Client: What surface of the target, a DUF7674 family protein from Alphaproteobacteria, does this nanobody cover?

Consultant: A mostly helical patch, with leucine, valine and tyrosine side chains among acidic ones. Every structure and outcome here is computed, not measured.

Client: These are the sequences, each numbered sequentially rather than by an antibody scheme.

Target: MSAINISFCCHLAFIFPELLSLLEEHLKDNTGEILPHLLMYDYCQLVSNDLGNRPWHKELLHTLEKIYSETDDDISNLIAVSFIESIHFTNDLDNKYTSLLGPKLLKHYNLVFKGYKT

Starting nanobody: QVQLVESGGGLVQAGDSLTLSCAASGRTFILHGMGWFRQHPGKEREFVASINLRSGSTYYADSVKGRFTISRDDVKNMVYLQMNSLKPEDTAVYYCAASVVKHDRLYEKYANYWGQGTQVTVSS

Backbone model:
């Protein structure tokens, strides 16, 4: 468990109020505990729903790109493993994510879902 | 996407051992965890054991700690549940489950794939 990852999940719900109901539901489901990788997965599912049609989706993806580094830090691992690797596999969603992700996150996305070649 | 097939259930006597197997096929590279749940008649499904497919870390429900062991075969995409010192209270349908999300243990809400279930019956 990482206090840094817990704090980051909560901070995202502060910046993006659209995430707040997921945080509240998560706390109810988990007896008041935050499980950052599960919550980040839920955030990813919400952003993926109707992706690109809400300005806050693009702002959230830009925020994740800005914070993400290719070093082995807690927040970058949380973003890579539980947001990017949780992306839905439909053709329409794949095309939208490849047009919206910044270069660092797109590199990881391609590594996971398209192999290293592209 | 991913398919899970359990095997190894059956009728045994109290104190006996039994090994359950779960074969994963399809896009198994997306999985972060696999594990077992069980359901007693008329009860909600409960967690039994899970294994993190990336780290090898394992988790056990308190009721099975020390008696059950979860393991994997990386080559065959198999997960096993070795059940020792079985008790009548272990009687249930056992389900294999798998998840694409990283976790300290497998949670039912986040289990994306499920097997059909295999009956384990422990007579006294």
């Amino acid at each position: 468990m990482s206090a840094i990852n817990i704090s980051f999940c909560c901070h995202l719900a502060f910046i993006f109020p659209e995430l707040l109901s997921l945080l509240e539901e998560h706390l109810k489901d988990n007896t008041g505990e935050i499980l950052p990788h599960l919550l980040m997965y839920d955030y990813c599912q919400l952003v993926s729903n109707d992706l690109g049609n809400r300005p806050w989706h693009k702002e959230l993806l830009h925020t994740l790109e800005k914070i993400y580094s290719e070093t082995d830090d807690d927040i970058s691992n949380l973003i890579a493993v539980s947001f990017i690797e949780s992306i839905h596999f439909t053709n329409d969603l794949d095309n939208k994510y490849t047009s919206l992700l910044g270069p660092k996150l797109l590199k990881h996305y391609n590594l996971v879902f398209k192999g290293y070649k592209t | 996407q991913v398919q899970l097939v359990e095997s190894g259930g059956g009728l045994v006597q109290a104190g006996d051992s039994l090994t359950l197997s779960c074969a994963a096929s399809g896009r198994t590279f997306i999985l972060h965890g696999m594990g077992w749940f069980r359901q007693h008649p008329g009860k909600e499904r409960e967690f039994v054991a899970s294994i993190n497919l990336r780290s090898g870390s394992t988790y056990y429900a308190d009721s099975v700690k020390g008696r059950f062991t979860i393991s994997r075969d990386d080559v065959k995409n198999m997960v096993y549940l070795q059940m020792n010192s079985l008790k009548p209270e272990d009687t249930a349908v056992y389900y294999c489950a798998a998840s694409v999300v990283k976790h300290d243990r497998l949670y039912e809400k986040y289990a994306n794939y499920w097997g059909q279930g295999t009956q384990v019956t422990v007579s006294s």

Each candidate mutates the nanobody's parent sequence, the best so far. What's the likely effect of Val101Tyr?

Consultant: Likely a loss in binding. In CDR3, Val101 rests against the target's Leu38 and Tyr41. With tyrosine, no reliable binding pose emerges, perhaps because the ring is too bulky.

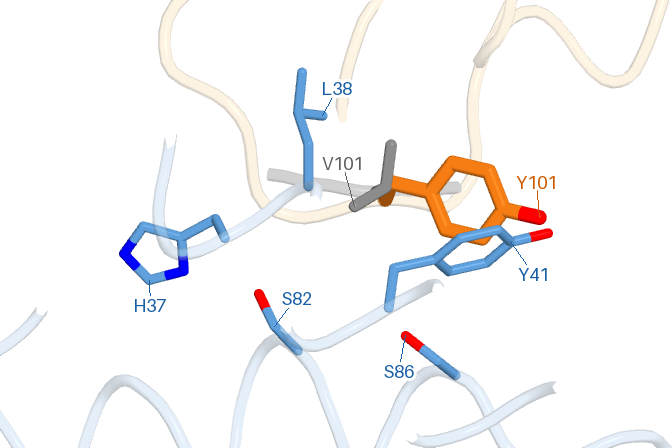
Val101Tyr overlaid on the parent's pose near target His37, Leu38 and Tyr41, with the old side chain gray, the new one orange and target residues blue. Each close-up shows one of several predicted models, with close polar atoms joined by dashes; the text follows the consensus of the predictions, so the two can differ.

Client: Tell me if Tyr110Phe compromises binding.

Consultant: Yes, predicted binding is compromised. Tyr110, also in CDR3, lies against the target's Leu38, Tyr41 and Asp42 and hydrogen-bonds to Asp42. Phenylalanine lacks only the hydroxyl, yet the pose becomes uncertain, suggesting that bond matters.

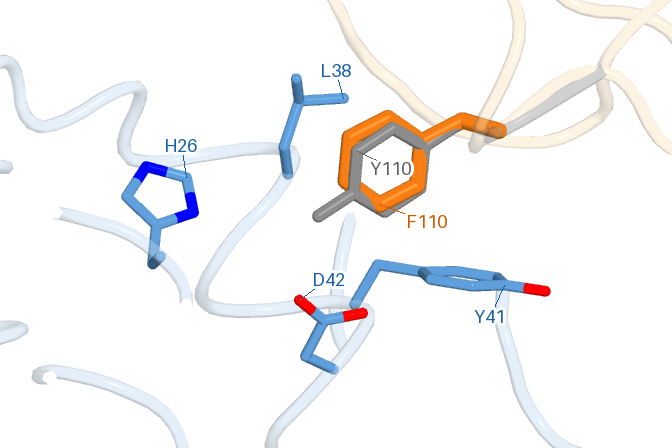
Tyr110Phe overlaid on the parent's pose near target Leu38, Tyr41 and Asp42.

Client: Does Tyr110Pro make this binder stickier to the target?

Consultant: No, less sticky in the prediction, with no dependable pose. Proline gives up both the aromatic ring and the hydroxyl, and constrains the backbone.

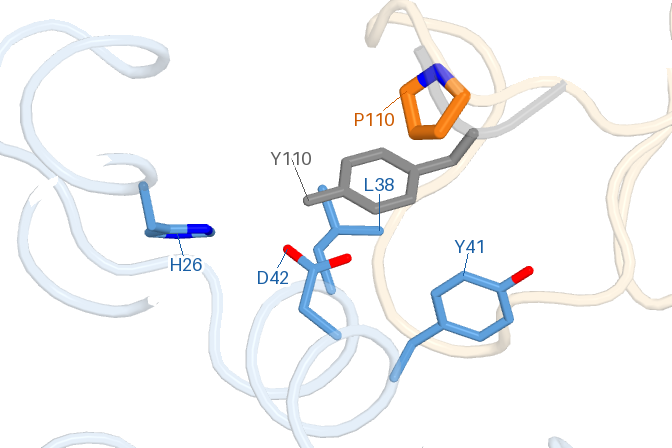
Tyr110Pro overlaid on the parent's pose beside target Leu38, Tyr41 and Asp42.

Client: Any binding penalty from Tyr110Trp?

Consultant: Yes, a predicted penalty, and the placement is doubtful. Tryptophan can donate a hydrogen bond, but its larger ring system probably cannot reproduce tyrosine's fit to the target's Asp42.

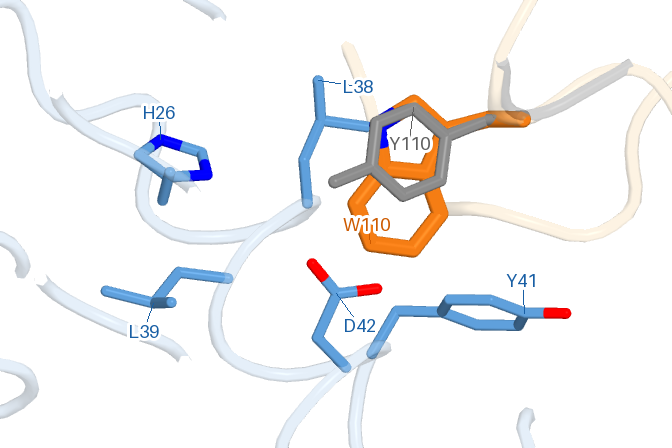
Tyr110Trp overlaid on the parent's pose near target Leu38, Leu39, Tyr41 and Asp42.

Client: Statement: Tyr107Arg would impair recognition of the target. True?

Consultant: Not true; recognition is predicted to improve. This CDR3 position trades packing against the target's Leu38 for a hydrogen bond to its Asn30. A long, positive side chain may also suit this acidic surface. The candidate becomes the parent sequence.

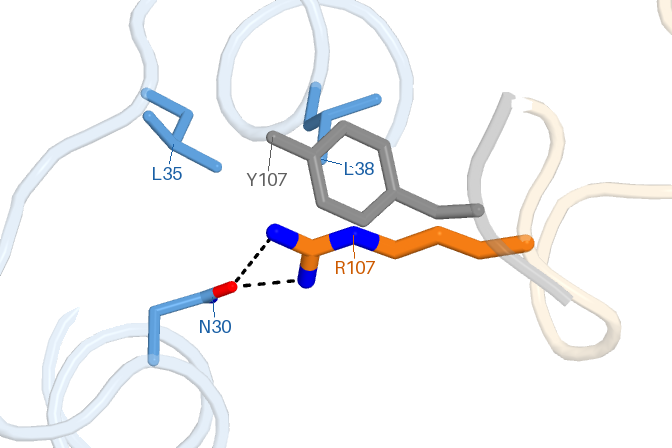
Tyr107Arg with target Asn30, Leu35 and Leu38.

Client: Would Tyr110Phe now leave the binder binding any differently from the parent sequence?

Consultant: Yes, it is expected to bind far more weakly. The pose is again unreliable, so Arg107 apparently cannot make up for the missing hydroxyl.

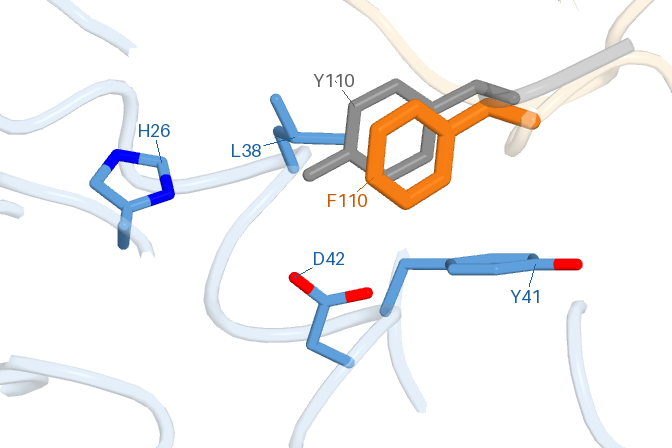
Tyr110Phe with target His26, Leu38, Tyr41 and Asp42.

Client: What's the likely effect of Tyr110Gly?

Consultant: Likely a large loss in binding, with no convincing pose. Glycine has no side chain to cover the target's Leu38 and Tyr41 or reach its Asp42.

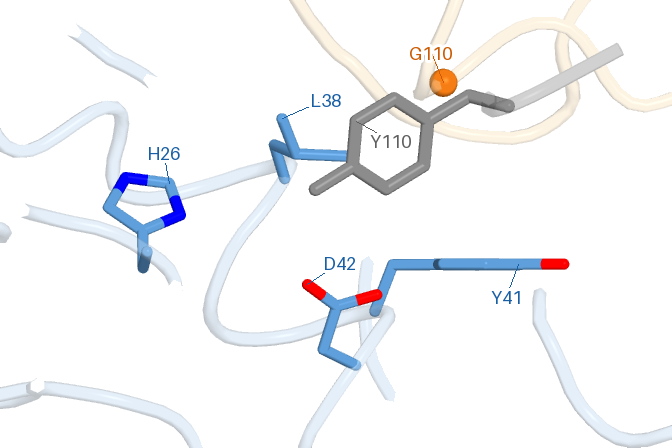
Tyr110Gly with target His26, Leu38, Tyr41 and Asp42.

Client: Tell me if His103Asp compromises binding.

Consultant: It doesn't; it greatly strengthens predicted binding. Both residues at this CDR3 position lean on the target's Leu38, and the nanobody's Arg107 actually loses its hydrogen bond to Asn30, so the contacts don't explain the gain. Asp103 joins Arg107 in the parent sequence.

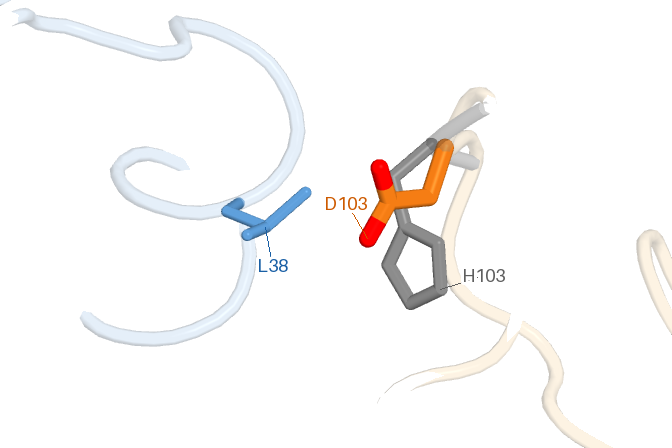
His103Asp with target Leu38.

Client: Does Arg107Gln make this binder stickier?

Consultant: No, much less sticky by prediction. In the current parent, Arg107 lies against the target's Leu38; with glutamine, no trustworthy pose appears. Since arginine also beats tyrosine here, its reach or charge may count for more than hydrogen bonding alone.

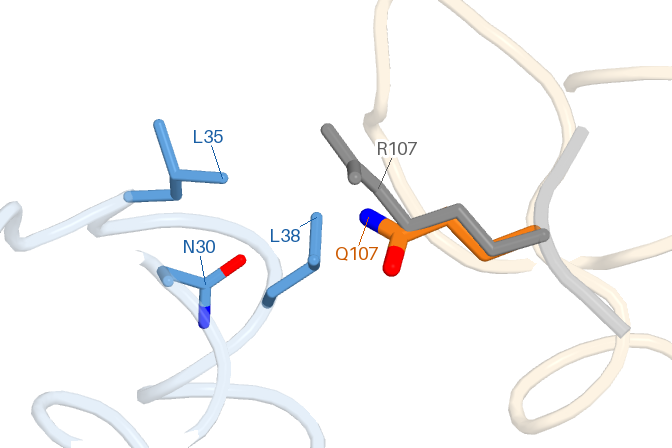
Arg107Gln overlaid on the parent's pose near target Asn30, Leu35 and Leu38.

Client: Any binding penalty from Arg27Val?

Consultant: Yes, a computed penalty. In this parent, Arg27 of CDR1 packs against the target's Phe113 and hydrogen-bonds to its backbone. Valine touches the target's Tyr116 instead, and its side chain cannot form that bond. The nanobody's Lys102 also loses contact with target Val81, and either loss could contribute.

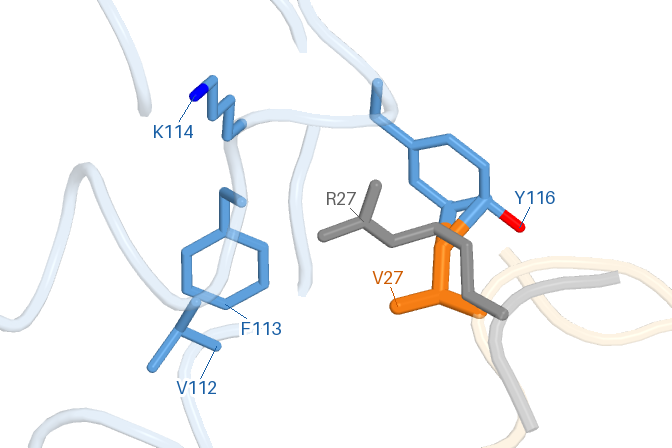
Arg27Val with target Val112, Phe113, Lys114 and Tyr116.

Client: Statement: Asn112Leu would impair recognition of the target. True?

Consultant: True, modelled recognition is impaired. The nanobody's Asn112, in CDR3, hydrogen-bonds to the target's Tyr41, whereas nonpolar leucine only grazes it. Lys102 again slips off target Val81.

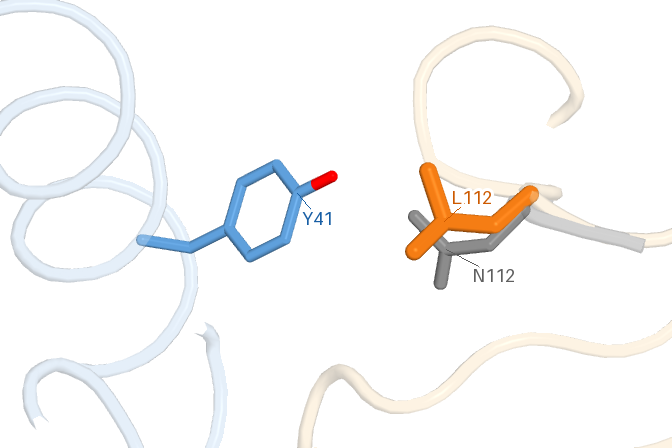
Asn112Leu with target Tyr41.

Client: Would Tyr110Trp bind any differently from the parent sequence, now that it carries Asp103 and Arg107?

Consultant: Yes, far more weakly, the prediction says. There is still no credible pose to replace tyrosine's packing and its bond to the target's Asp42, so being aromatic seems insufficient.

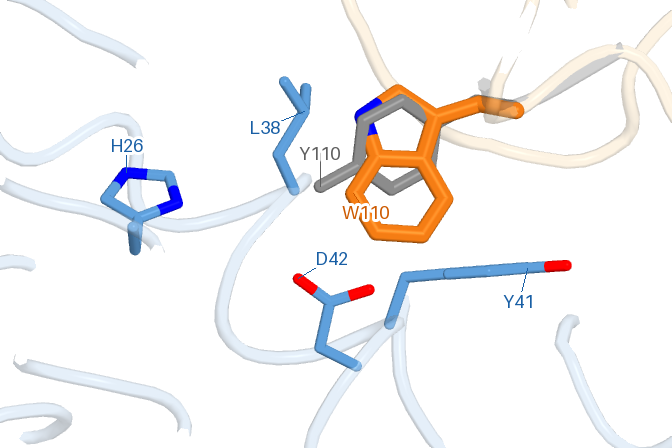
Tyr110Trp overlaid on the parent's pose near target His26, Leu38, Tyr41 and Asp42.

Client: What's the likely effect of Asn112Gly?

Consultant: Likely a loss in binding. Glycine drops the hydrogen bond to the target's Tyr41 and keeps no lasting contact, while the nanobody's Arg27 loses its bond to the Phe113 backbone. Taken with the leucine result, this suggests the position needs a polar partner for Tyr41.

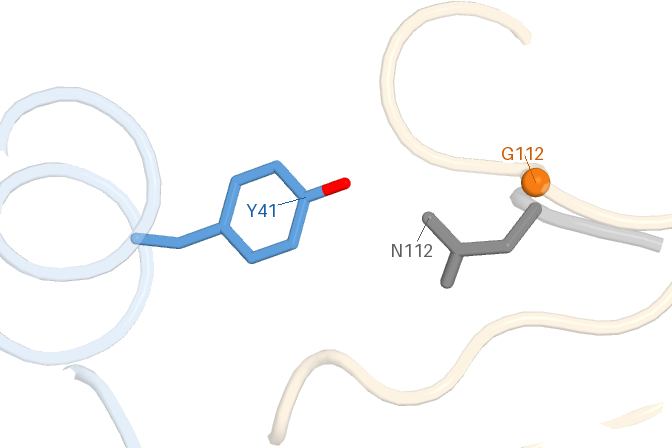
Asn112Gly with target Tyr41.

Client: Tell me if Arg54Val compromises binding.

Consultant: Yes, computed binding is compromised. Arg54, in CDR2, only brushes the target's Glu85, and valine makes no consistent contact. So faint a touch explains little, though losing a positive charge near the glutamate may matter.

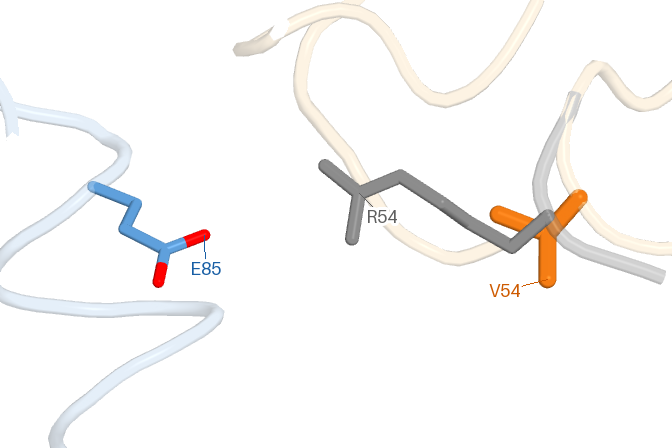
Arg54Val with target Glu85.

Client: Does Val101Ile make this binder stickier?

Consultant: No, it is predicted to be far less sticky. Isoleucine still meets the target's Leu38 and Tyr41, but the neighboring Lys102 loses target Val81. One extra carbon may be enough to displace the loop, a tight fit that would also account for the tyrosine result.

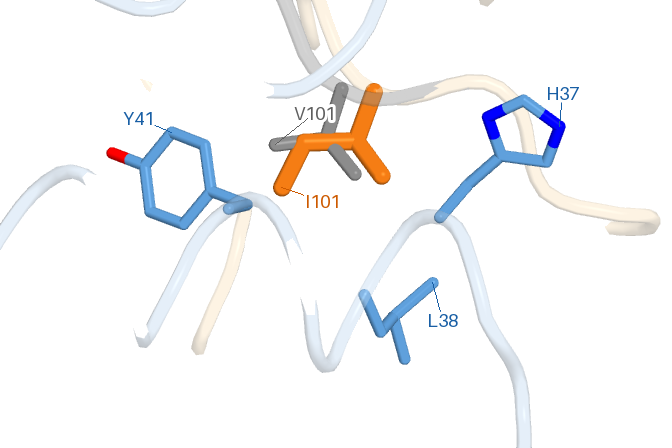
Val101Ile with target His37, Leu38 and Tyr41.

Client: Any binding penalty from His32Lys?

Consultant: None; it's a predicted bonus. His32, in CDR1, scarcely reaches the target's Val81 and Glu85. Lysine, longer and positively charged, forms a salt bridge with Glu85, which plausibly explains the gain. Lys32 enters the parent sequence.

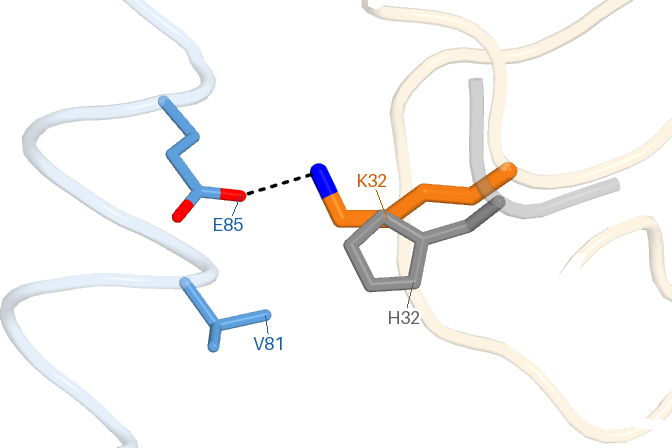
His32Lys with target Val81 and Glu85.

Client: Statement: Phe29Ser would impair recognition of the target. True?

Consultant: Not true; predicted recognition stays about steady. Phe29, in CDR1, just skims the target's Val112, and serine holds no stable contact, so the ring seems to add little at the interface. The parent sequence keeps Phe29.

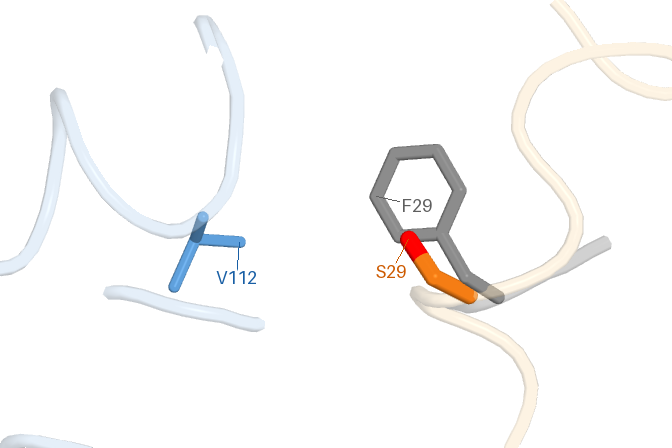
Phe29Ser with target Val112.

Client: Which design comes out best overall?

Consultant: The one carrying His32Lys/His103Asp/Tyr107Arg. It is predicted to bind far better than the starting nanobody, with a confidently modelled interface.

Its sequence: QVQLVESGGGLVQAGDSLTLSCAASGRTFILKGMGWFRQHPGKEREFVASINLRSGSTYYADSVKGRFTISRDDVKNMVYLQMNSLKPEDTAVYYCAASVVKDDRLREKYANYWGQGTQVTVSS

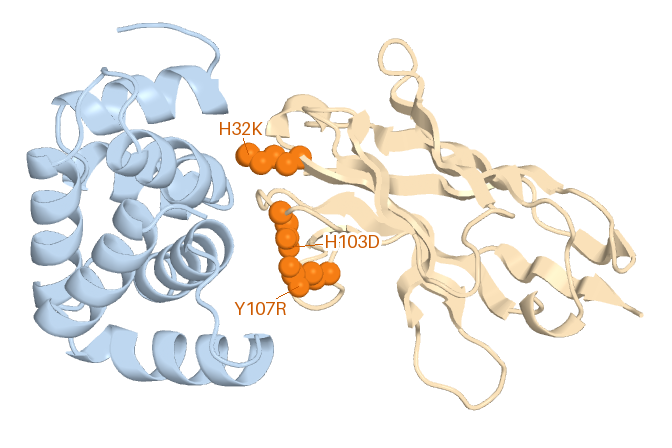
The whole final complex, with the target pale blue, the nanobody pale orange and the side chains that differ from the start as orange spheres.

Client: So what does this target want from a binder?

Consultant: The predictions favor a closely fitted CDR3 over the target's Leu38 and Tyr41. That means a compact valine at nanobody position 101, a tyrosine at 110 that both packs and hydrogen-bonds to target Asp42, and an asparagine at 112 that bonds to Tyr41. Aspartate at 103 and arginine at 107 are favored beside Leu38, although their contacts leave the reasons unclear.

Around that core, they favor positive side chains facing the target's acids: Lys32 pairs with Glu85 and, in the final design, Lys109 with Glu25 and Asp29. Lys102 rests on the target's His37 and Val81, and several candidates with weaker predicted binding lose that Val81 contact.

They argue against enlarging Val101, replacing Tyr110 even with another aromatic, removing the polar group at 112, or trading the arginines at 27, 54 and 107 for shorter, uncharged residues.